Mutating a two-helix minibinder against an Aspergillaceae cell wall galactomannoprotein

The binder covers a mostly helical face of this galactomannoprotein, where leucine, methionine and alanine side chains are interspersed with polar groups and a few acidic residues.

Target sequence: MNLRAILTALSLDVLVASAAGVPATATALTNTLHIMMALSSLTANSAIDIFTWTADHFLPDVYGGFELITTAAENEVVVLSNSQEAVAGAINESMQKEICEMYRAFADVHRILLGVIIGKKDILAMVLSNATAAPPDVLPTIEDRLNECSKAIASLTQLTLPLVPICVGGILDDQRRYNELTEELKLVLH

Starting binder, 65 residues: MTKKEKVKRLREKQAKLNKKQVKMLERFLEELGPESPEKTKQLDRDFIEYLKDSTKELEEKNKKD

Folding the sequences together gives this model.
């Protein structure tokens, strides 16, 4: 029921399958689709929470959101890395379209999340000013989580592109657009 | 656009995506054969349940706003 619990169960399943060797093609494809859907849902939940919460919840929600997205993206990288040849040989055009649709849905919501955080920069500055009269340890933590999240998404993208030649241009455009917002957010965090 | 209006539109967008994903997952569950691991089928069912419950919650919150 809980999305975090579903992601945890999926992560354990991926690790067990990896230890047992090359997973079956149908299982690898299904796990790929599950993790892509989890990425979209996690990102949307984080964006909604950040929109609706008070200043007291804003910072934990940003940290938690990036952590969950990073975990899901890293799990997808594990699945694709362990099953690249089997998955690549099995993907037909219909499956490429579905993977494309899921990635693009994630990318769209990820841009919205980044935009929401950027749009709340005055709240972020206020929370950090009030929480620390001393060094702002929280600011490096947010940027560290953003950097790890961006690295995980970049790795996922590199492994996804060979699977979906029909939408490489769309995915690269999506990546460019959310990377622009990532850089803008880094400037806001300073 | 107001903060309340932006949240309402984001909830609508996610509910629409959830419904599309439920249809996709239901098709995949049917396409998974008896040789597919039960854990994979159960995760598919768990995602379907999560997405349906999430859709209800998003729509209920939008009615209250």
């Amino acid at each position: 029921m809980n999305l975090r619990a579903i992601l945890t169960a999926l992560s354990l399943d991926v690790l067990v399958a990896s230890a047992a060797g090359v997973p079956a093609t149908a299982t690898a494809l299904t796990n790929t689709l599950h993790i892509m859907m989890a990425l979209s849902s996690l990102t949307a939940n984080s964006a909604i929470d950040i929109f609706t919460w008070t200043a007291d919840h804003f910072l934990p929600d940003v940290y938690g959101g990036f952590e969950l997205i990073t975990t899901a993206a890293e799990n997808e990288v594990v699945v694709l890395s362990n099953s690249q040849e089997a998955v690549a040989g099995a993907i037909n055009e219909s499956m490429q379209k579905e993977i494309c649709e899921m990635y693009r849905a994630f990318a769209d919501v990820h841009r919205i999340l980044l935009g929401v955080i950027i749009g709340k920069k005055d709240i972020l500055a206020m929370v950090l000013s009030n929480a620390t009269a001393a060094p702002p340890d929280v600011l490096p933590t947010i940027e560290d989580r953003l950097n790890e999240c961006s690295k995980a998404i970049a790795s996922l993208t590199q492994l996804t592109l060979p699977l979906v030649p029909i939408c490489v241009g769309g995915i690269l455009d999506d990546q460019r657009r959310y990377n622009e917002l990532t850089e803008e957010l880094k400037l806001v965090l300073h | 656009m107001t903060k309340k209006e932006k949240v309402k539109r984001l909830r609508e967008k996610q509910a629409k995506l959830n419904k599309k994903q439920v249809k996709m997952l239901e098709r995949f569950l049917e396409e998974l054969g008896p040789e597919s691991p039960e854990k994979t089928k159960q995760l598919d069912r768990d995602f379907i349940e999560y997405l349906k419950d999430s859709t209800k919650e998003l729509e209920e919150k939008n009615k209250k706003d």

Nothing here is measured in a lab: the structures are computed, and each effect is judged from the predicted interface. Every mutant is compared with the parent sequence, meaning the best design so far. Mutated positions belong to the binder, and the residues they touch belong to the target.

1. M24->I + F28->W. In the first helix, M24 touches target M37, E98 and M102, while F28 rests on L33, M95 and E98. Predicted affinity increases greatly, and this becomes the parent sequence. I24 keeps M37 and E98, while W28 adds L29 and T30 and hydrogen bonds to E98. The indole's larger surface and NH probably suit this greasy patch with its acidic edge, though neither mutation is tested alone.

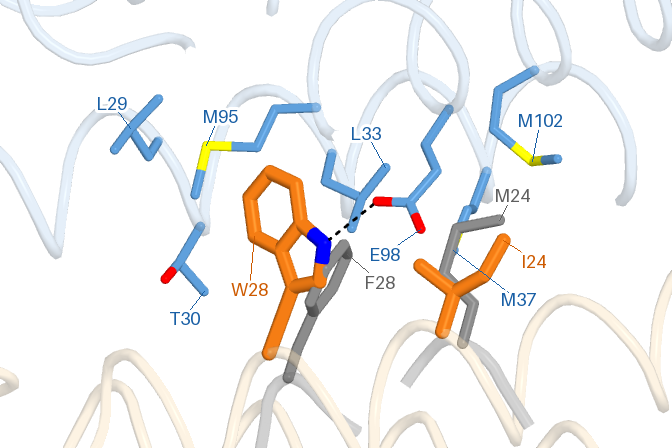
M24->I + F28->W near target L33, M37, M95 and E98, with old side chains gray, new ones orange and target residues blue. Throughout, dashed lines are the polar contacts of just the one model drawn; the text follows the consensus of the predictions, so the two can differ.

2. R27->F. R27, in the first helix, forms a salt bridge with target E98. The modelled interaction gets much weaker. F27 finds no lasting partner, so losing the charge pair is the likely cause.

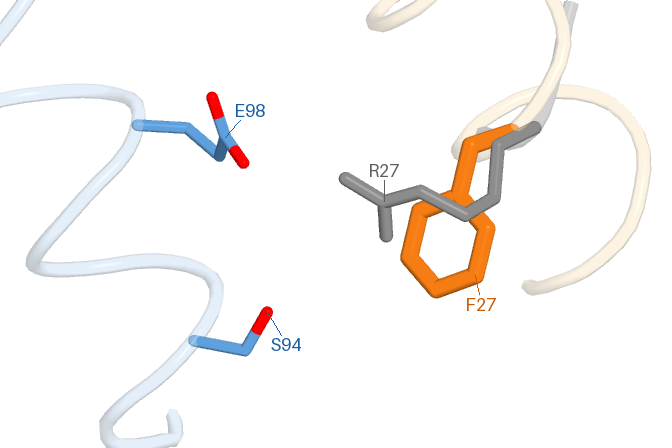
R27->F beside target S94 and E98.

3. Q21->D + D46->P. First-helix Q21 contacts target M37 and M102 and hydrogen bonds to S40; second-helix D46 touches M1. Predicted affinity decreases sharply, and the model cannot place the binder reliably. Aspartate may bring an unwelcome charge near the methionines, or proline may disrupt the helix.

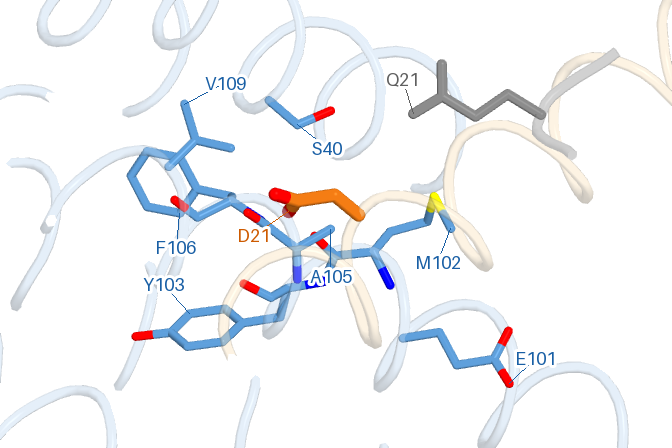
Q21->D, overlaid on the parent's pose, near target S40, E101 and M102.

4. Q21->K. The same glutamine, lying between target M37, S40 and M102, now changes alone. The modelled interaction gets stronger, and K21 is carried forward. It retains both methionines and the S40 hydrogen bond, and adds bonds to S41 and the M37 backbone. Lysine seems to fit because its hydrocarbon stem covers nonpolar surface while its amine reaches the oxygens beyond.

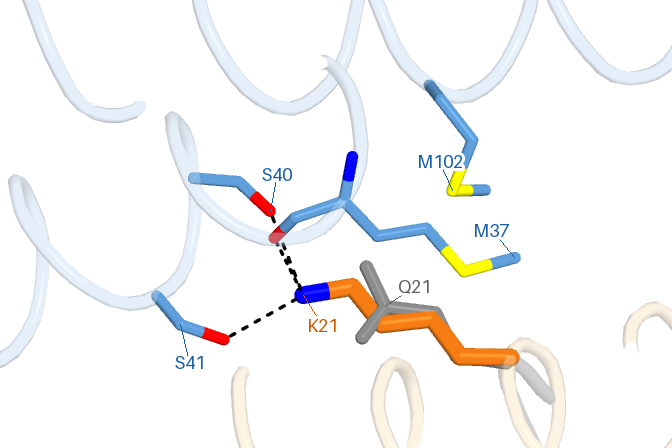
Q21->K with target M37, S40, S41 and M102.

5. K21->I + L25->W. K21 holds that hydrogen bond network, and L25, a turn along, touches target L33 and M37. A large decrease in predicted affinity follows, with no dependable binding mode. Isoleucine cannot make the lysine's side-chain bonds, and tryptophan may crowd the interface.

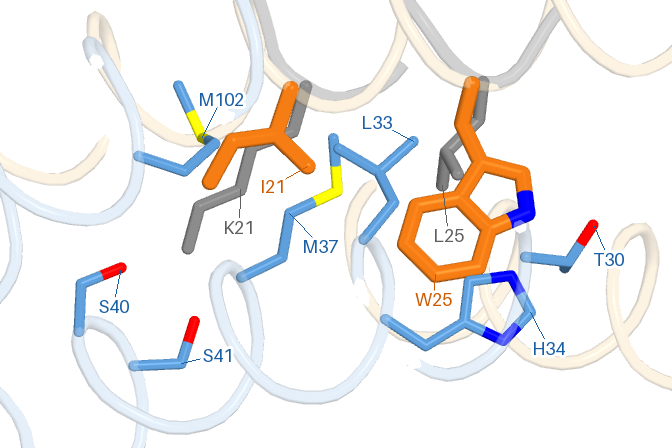
K21->I + L25->W, overlaid on the parent's pose, near target L33, M37, S40 and S41.

6. I24->L. I24 sits against target L33, M37 and E98. The modelled interaction gets far weaker, and no convincing complex emerges. The contacts do not explain so large an effect from an isomer, although side-chain shape may matter here.

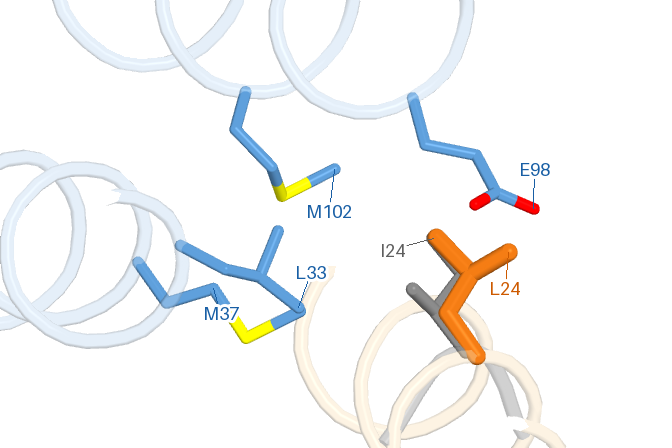
I24->L, overlaid on the parent's pose, with target L33, M37, E98 and M102.

7. K21->Y. The parent's lysine bonds to target S40, S41 and the M37 backbone. Predicted affinity decreases. Y21 keeps the methionine contacts and the S40 bond but loses the other bonds, and binder I24, W28 and L32 each give up some packing. The rigid ring probably fits less well than a flexible amine.

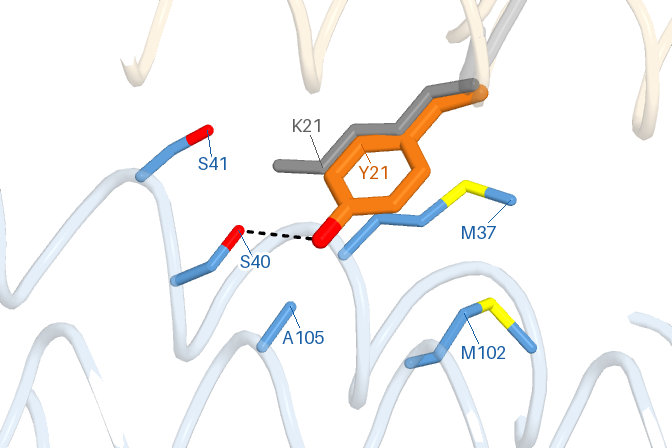
K21->Y among target M37, S40, S41 and M102.

8. R11->I + D44->E. First-helix R11 only grazes target I48, while second-helix D44 leans on H34 and hydrogen bonds to it. The modelled interaction weakens considerably. I11 now packs against I48, and E44 still touches H34 but bonds to T30 instead. The longer acid may overshoot the histidine, though the mutation at 11 could also be responsible.

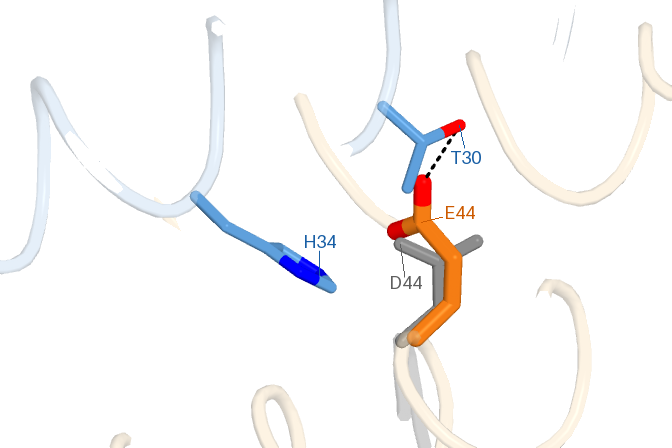
D44->E beside target T30 and H34.

9. K20->R + R27->L + E35->S. Along the first helix, K20 pairs with target E101, R27 pairs with E98, and E35 brushes A26. Predicted affinity decreases steeply, leaving the binder's placement uncertain. Removing the E98 salt bridge is a plausible cause, as in mutant 2, but the other mutations may contribute.

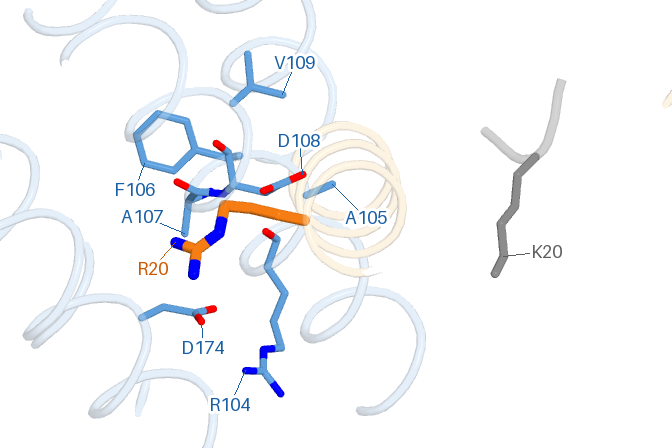
K20->R, overlaid on the parent's pose, near target R104, A105 and D108.

10. L43->A + F47->M + S54->R. In the second helix, L43 touches target A9, L10 and D13, F47 touches I6, H34, M37 and A38, and S54 has no consistent partner. The modelled interaction gets stronger, and all three join the parent sequence. A43 keeps only L10, M47 meets L3, I6 and H34, and R54 hydrogen bonds to N45. Less bulk may help the helix settle, or the new bond may drive the gain.

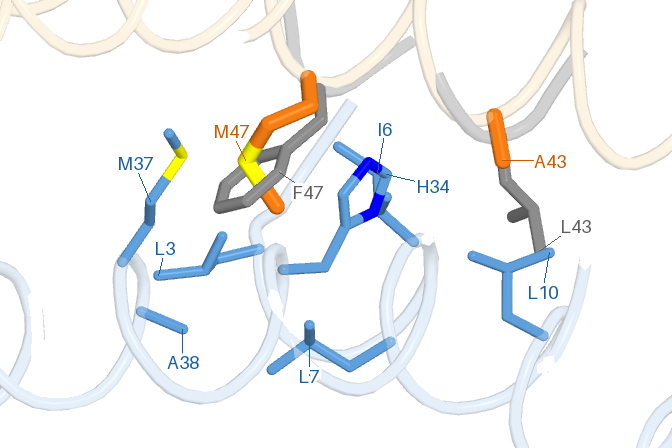
L43->A + F47->M near target L3, I6, L10 and H34.

11. S36->L + L51->A. S36, in the connecting loop, skims target A26, and second-helix L51 skims S41. Predicted affinity increases, so both are kept. L36 covers A26 and T30, and A51 makes no regular contact. Binder E35 and P37 also settle against target A26 and T27, though binder T40 loses its bond to T27. Better seating of the loop is a reasonable, unproven explanation.

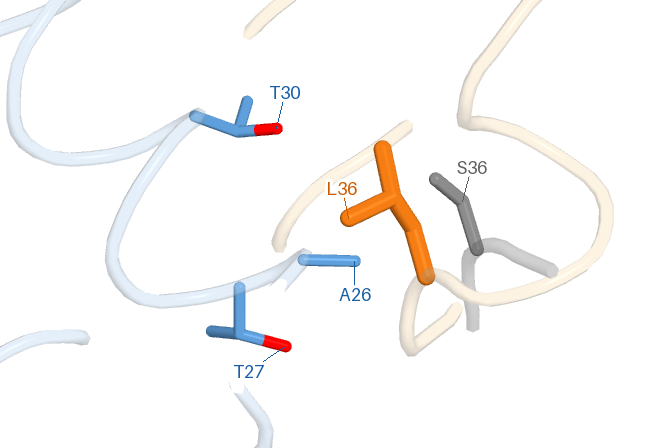
S36->L with target A26, T27 and T30.

12. I24->K + T40->L + D44->E. I24 contacts target L33, M37 and E98. In the second helix, T40 touches T30 and hydrogen bonds to D13, while D44 bonds to H34. The modelled interaction is much weaker, with no trustworthy docking. Putting a charge on a largely nonpolar patch, removing the hydroxyl or lengthening the acid could each be responsible.

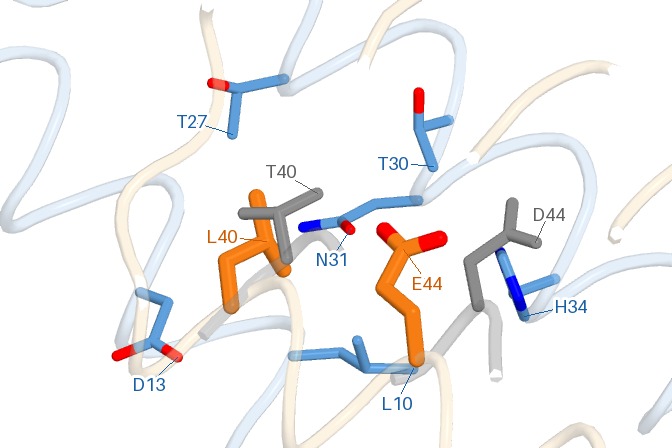
T40->L + D44->E near target D13, T30 and H34.

13. K20->R + W28->Y. K20 now only grazes target E101, while W28 spans L29, T30, L33, M95 and I99 and bonds to E98. Predicted affinity decreases markedly. R20 forms a salt bridge with E101 and Y28 preserves the E98 bond, but contact with L29, T30 and I99 disappears. This suggests that the indole's breadth matters beyond its hydrogen bond.

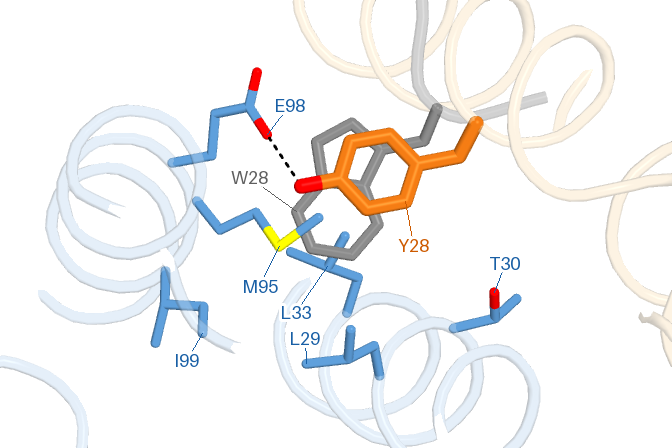
W28->Y with target L29, T30, L33, M95, E98 and I99.

14. W28->R + T40->N. W28 fills the patch around target L33 and M95, and T40 bonds to D13. The modelled interaction gets far weaker, and the binder's position is unresolved. Arginine could in principle pair with E98 but is probably a poor substitute for the ring; asparagine's effect cannot be separated out.

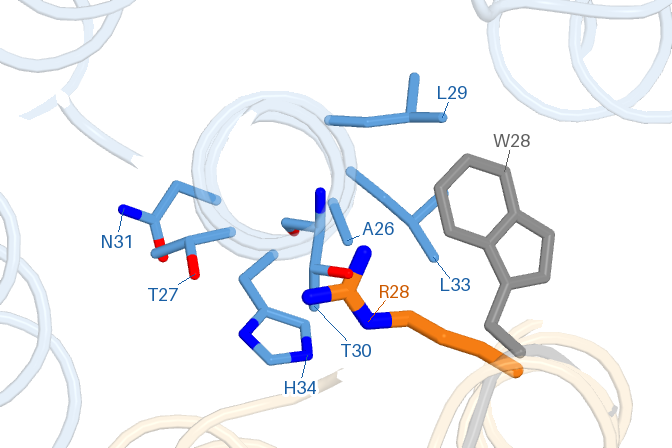
W28->R, overlaid on the parent's pose, near target L29, T30 and L33.

15. K21->L + M47->W. K21 bonds to target S40, S41 and the M37 backbone, and M47 touches I6, H34 and M37. Predicted affinity shows a large decrease. L21 keeps the methionine contacts without any hydrogen bonds, while W47 trades I6 for A38. Lost polar anchoring probably hurts, and the added bulk may too.

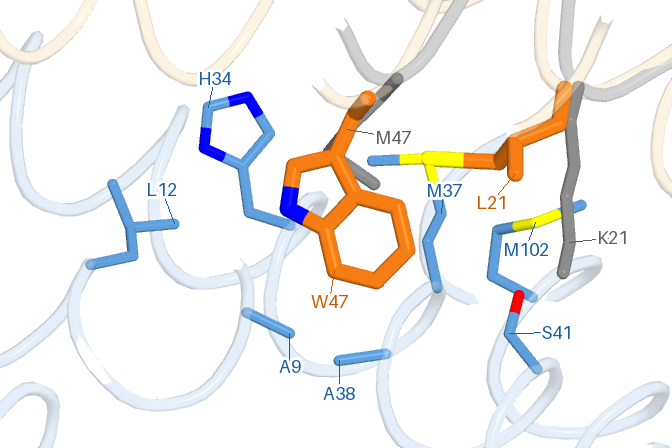
K21->L + M47->W near target H34, M37, S41 and M102.

16. V7->I + W28->H + Y50->F. V7, early in the first helix, touches target F51 and T52, and W28 covers the L33 and M95 patch. Second-helix Y50 contacts L3 and I6 and bonds to N45. The modelled interaction weakens greatly, yielding no credible arrangement. Histidine offers less nonpolar surface and phenylalanine lacks the hydroxyl, so either could matter, as could the bulkier I7.

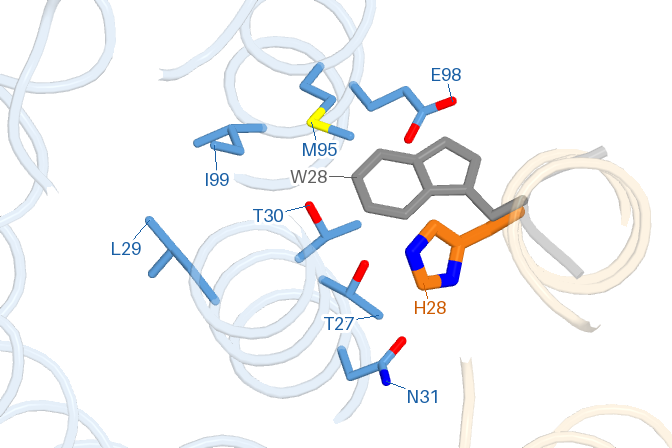
W28->H near target L29, T30, M95, E98 and I99.

17. L17->I + K39->N + M47->N. First-helix L17 touches target M102 and A105; second-helix K39 touches D13, and M47 meets I6, H34 and M37. Predicted affinity decreases substantially. I17 keeps only A105, N39 loses D13, and N47 just brushes H34. Binder L36, P37 and T40 lose contacts too, suggesting that the loop and second helix sit less snugly.

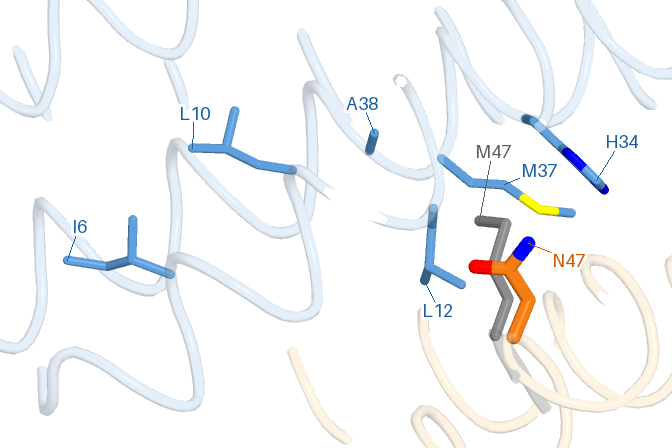
M47->N near target I6, H34 and M37.

The best design overall is mutant 11, which carries Q21->K + M24->I + F28->W + S36->L + L43->A + F47->M + L51->A + S54->R. Its modelled interaction is much stronger than the starting binder's, and its interface is predicted with confidence.

Final sequence: MTKKEKVKRLREKQAKLNKKKVKILERWLEELGPELPEKTKQADRDMIEYAKDRTKELEEKNKKD

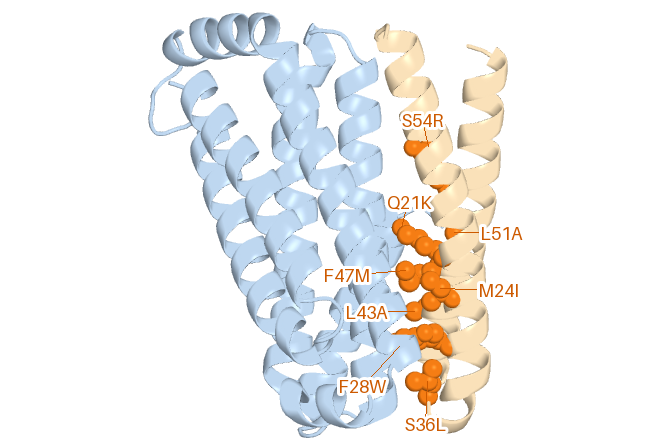
The final complex, with the target pale blue, the binder pale orange and side chains that differ from the start as orange spheres.

For this target, the predictions favor nonpolar coverage combined with well-placed polar groups. Single mutations give the clearest evidence: lysine at binder position 21 for target M37, S40 and S41, isoleucine over leucine at 24, and arginine at 27 for target E98. Combined mutations point to tryptophan at 28 across target L29, L33, M95 and I99, leucine at 36 over A26 and T30, a flexible nonpolar residue at 47, and arginine at 54 for N45. The models also retain binder V7, L10 and L17 as nonpolar contacts, with T40, D44 and Y50 bonding to target D13, H34 and N45. They argue against acidic, aromatic or purely greasy residues at 21, losing the charge at 27, replacing the indole at 28 and lengthening the acid at 44, although several of those warnings rest only on combined mutations.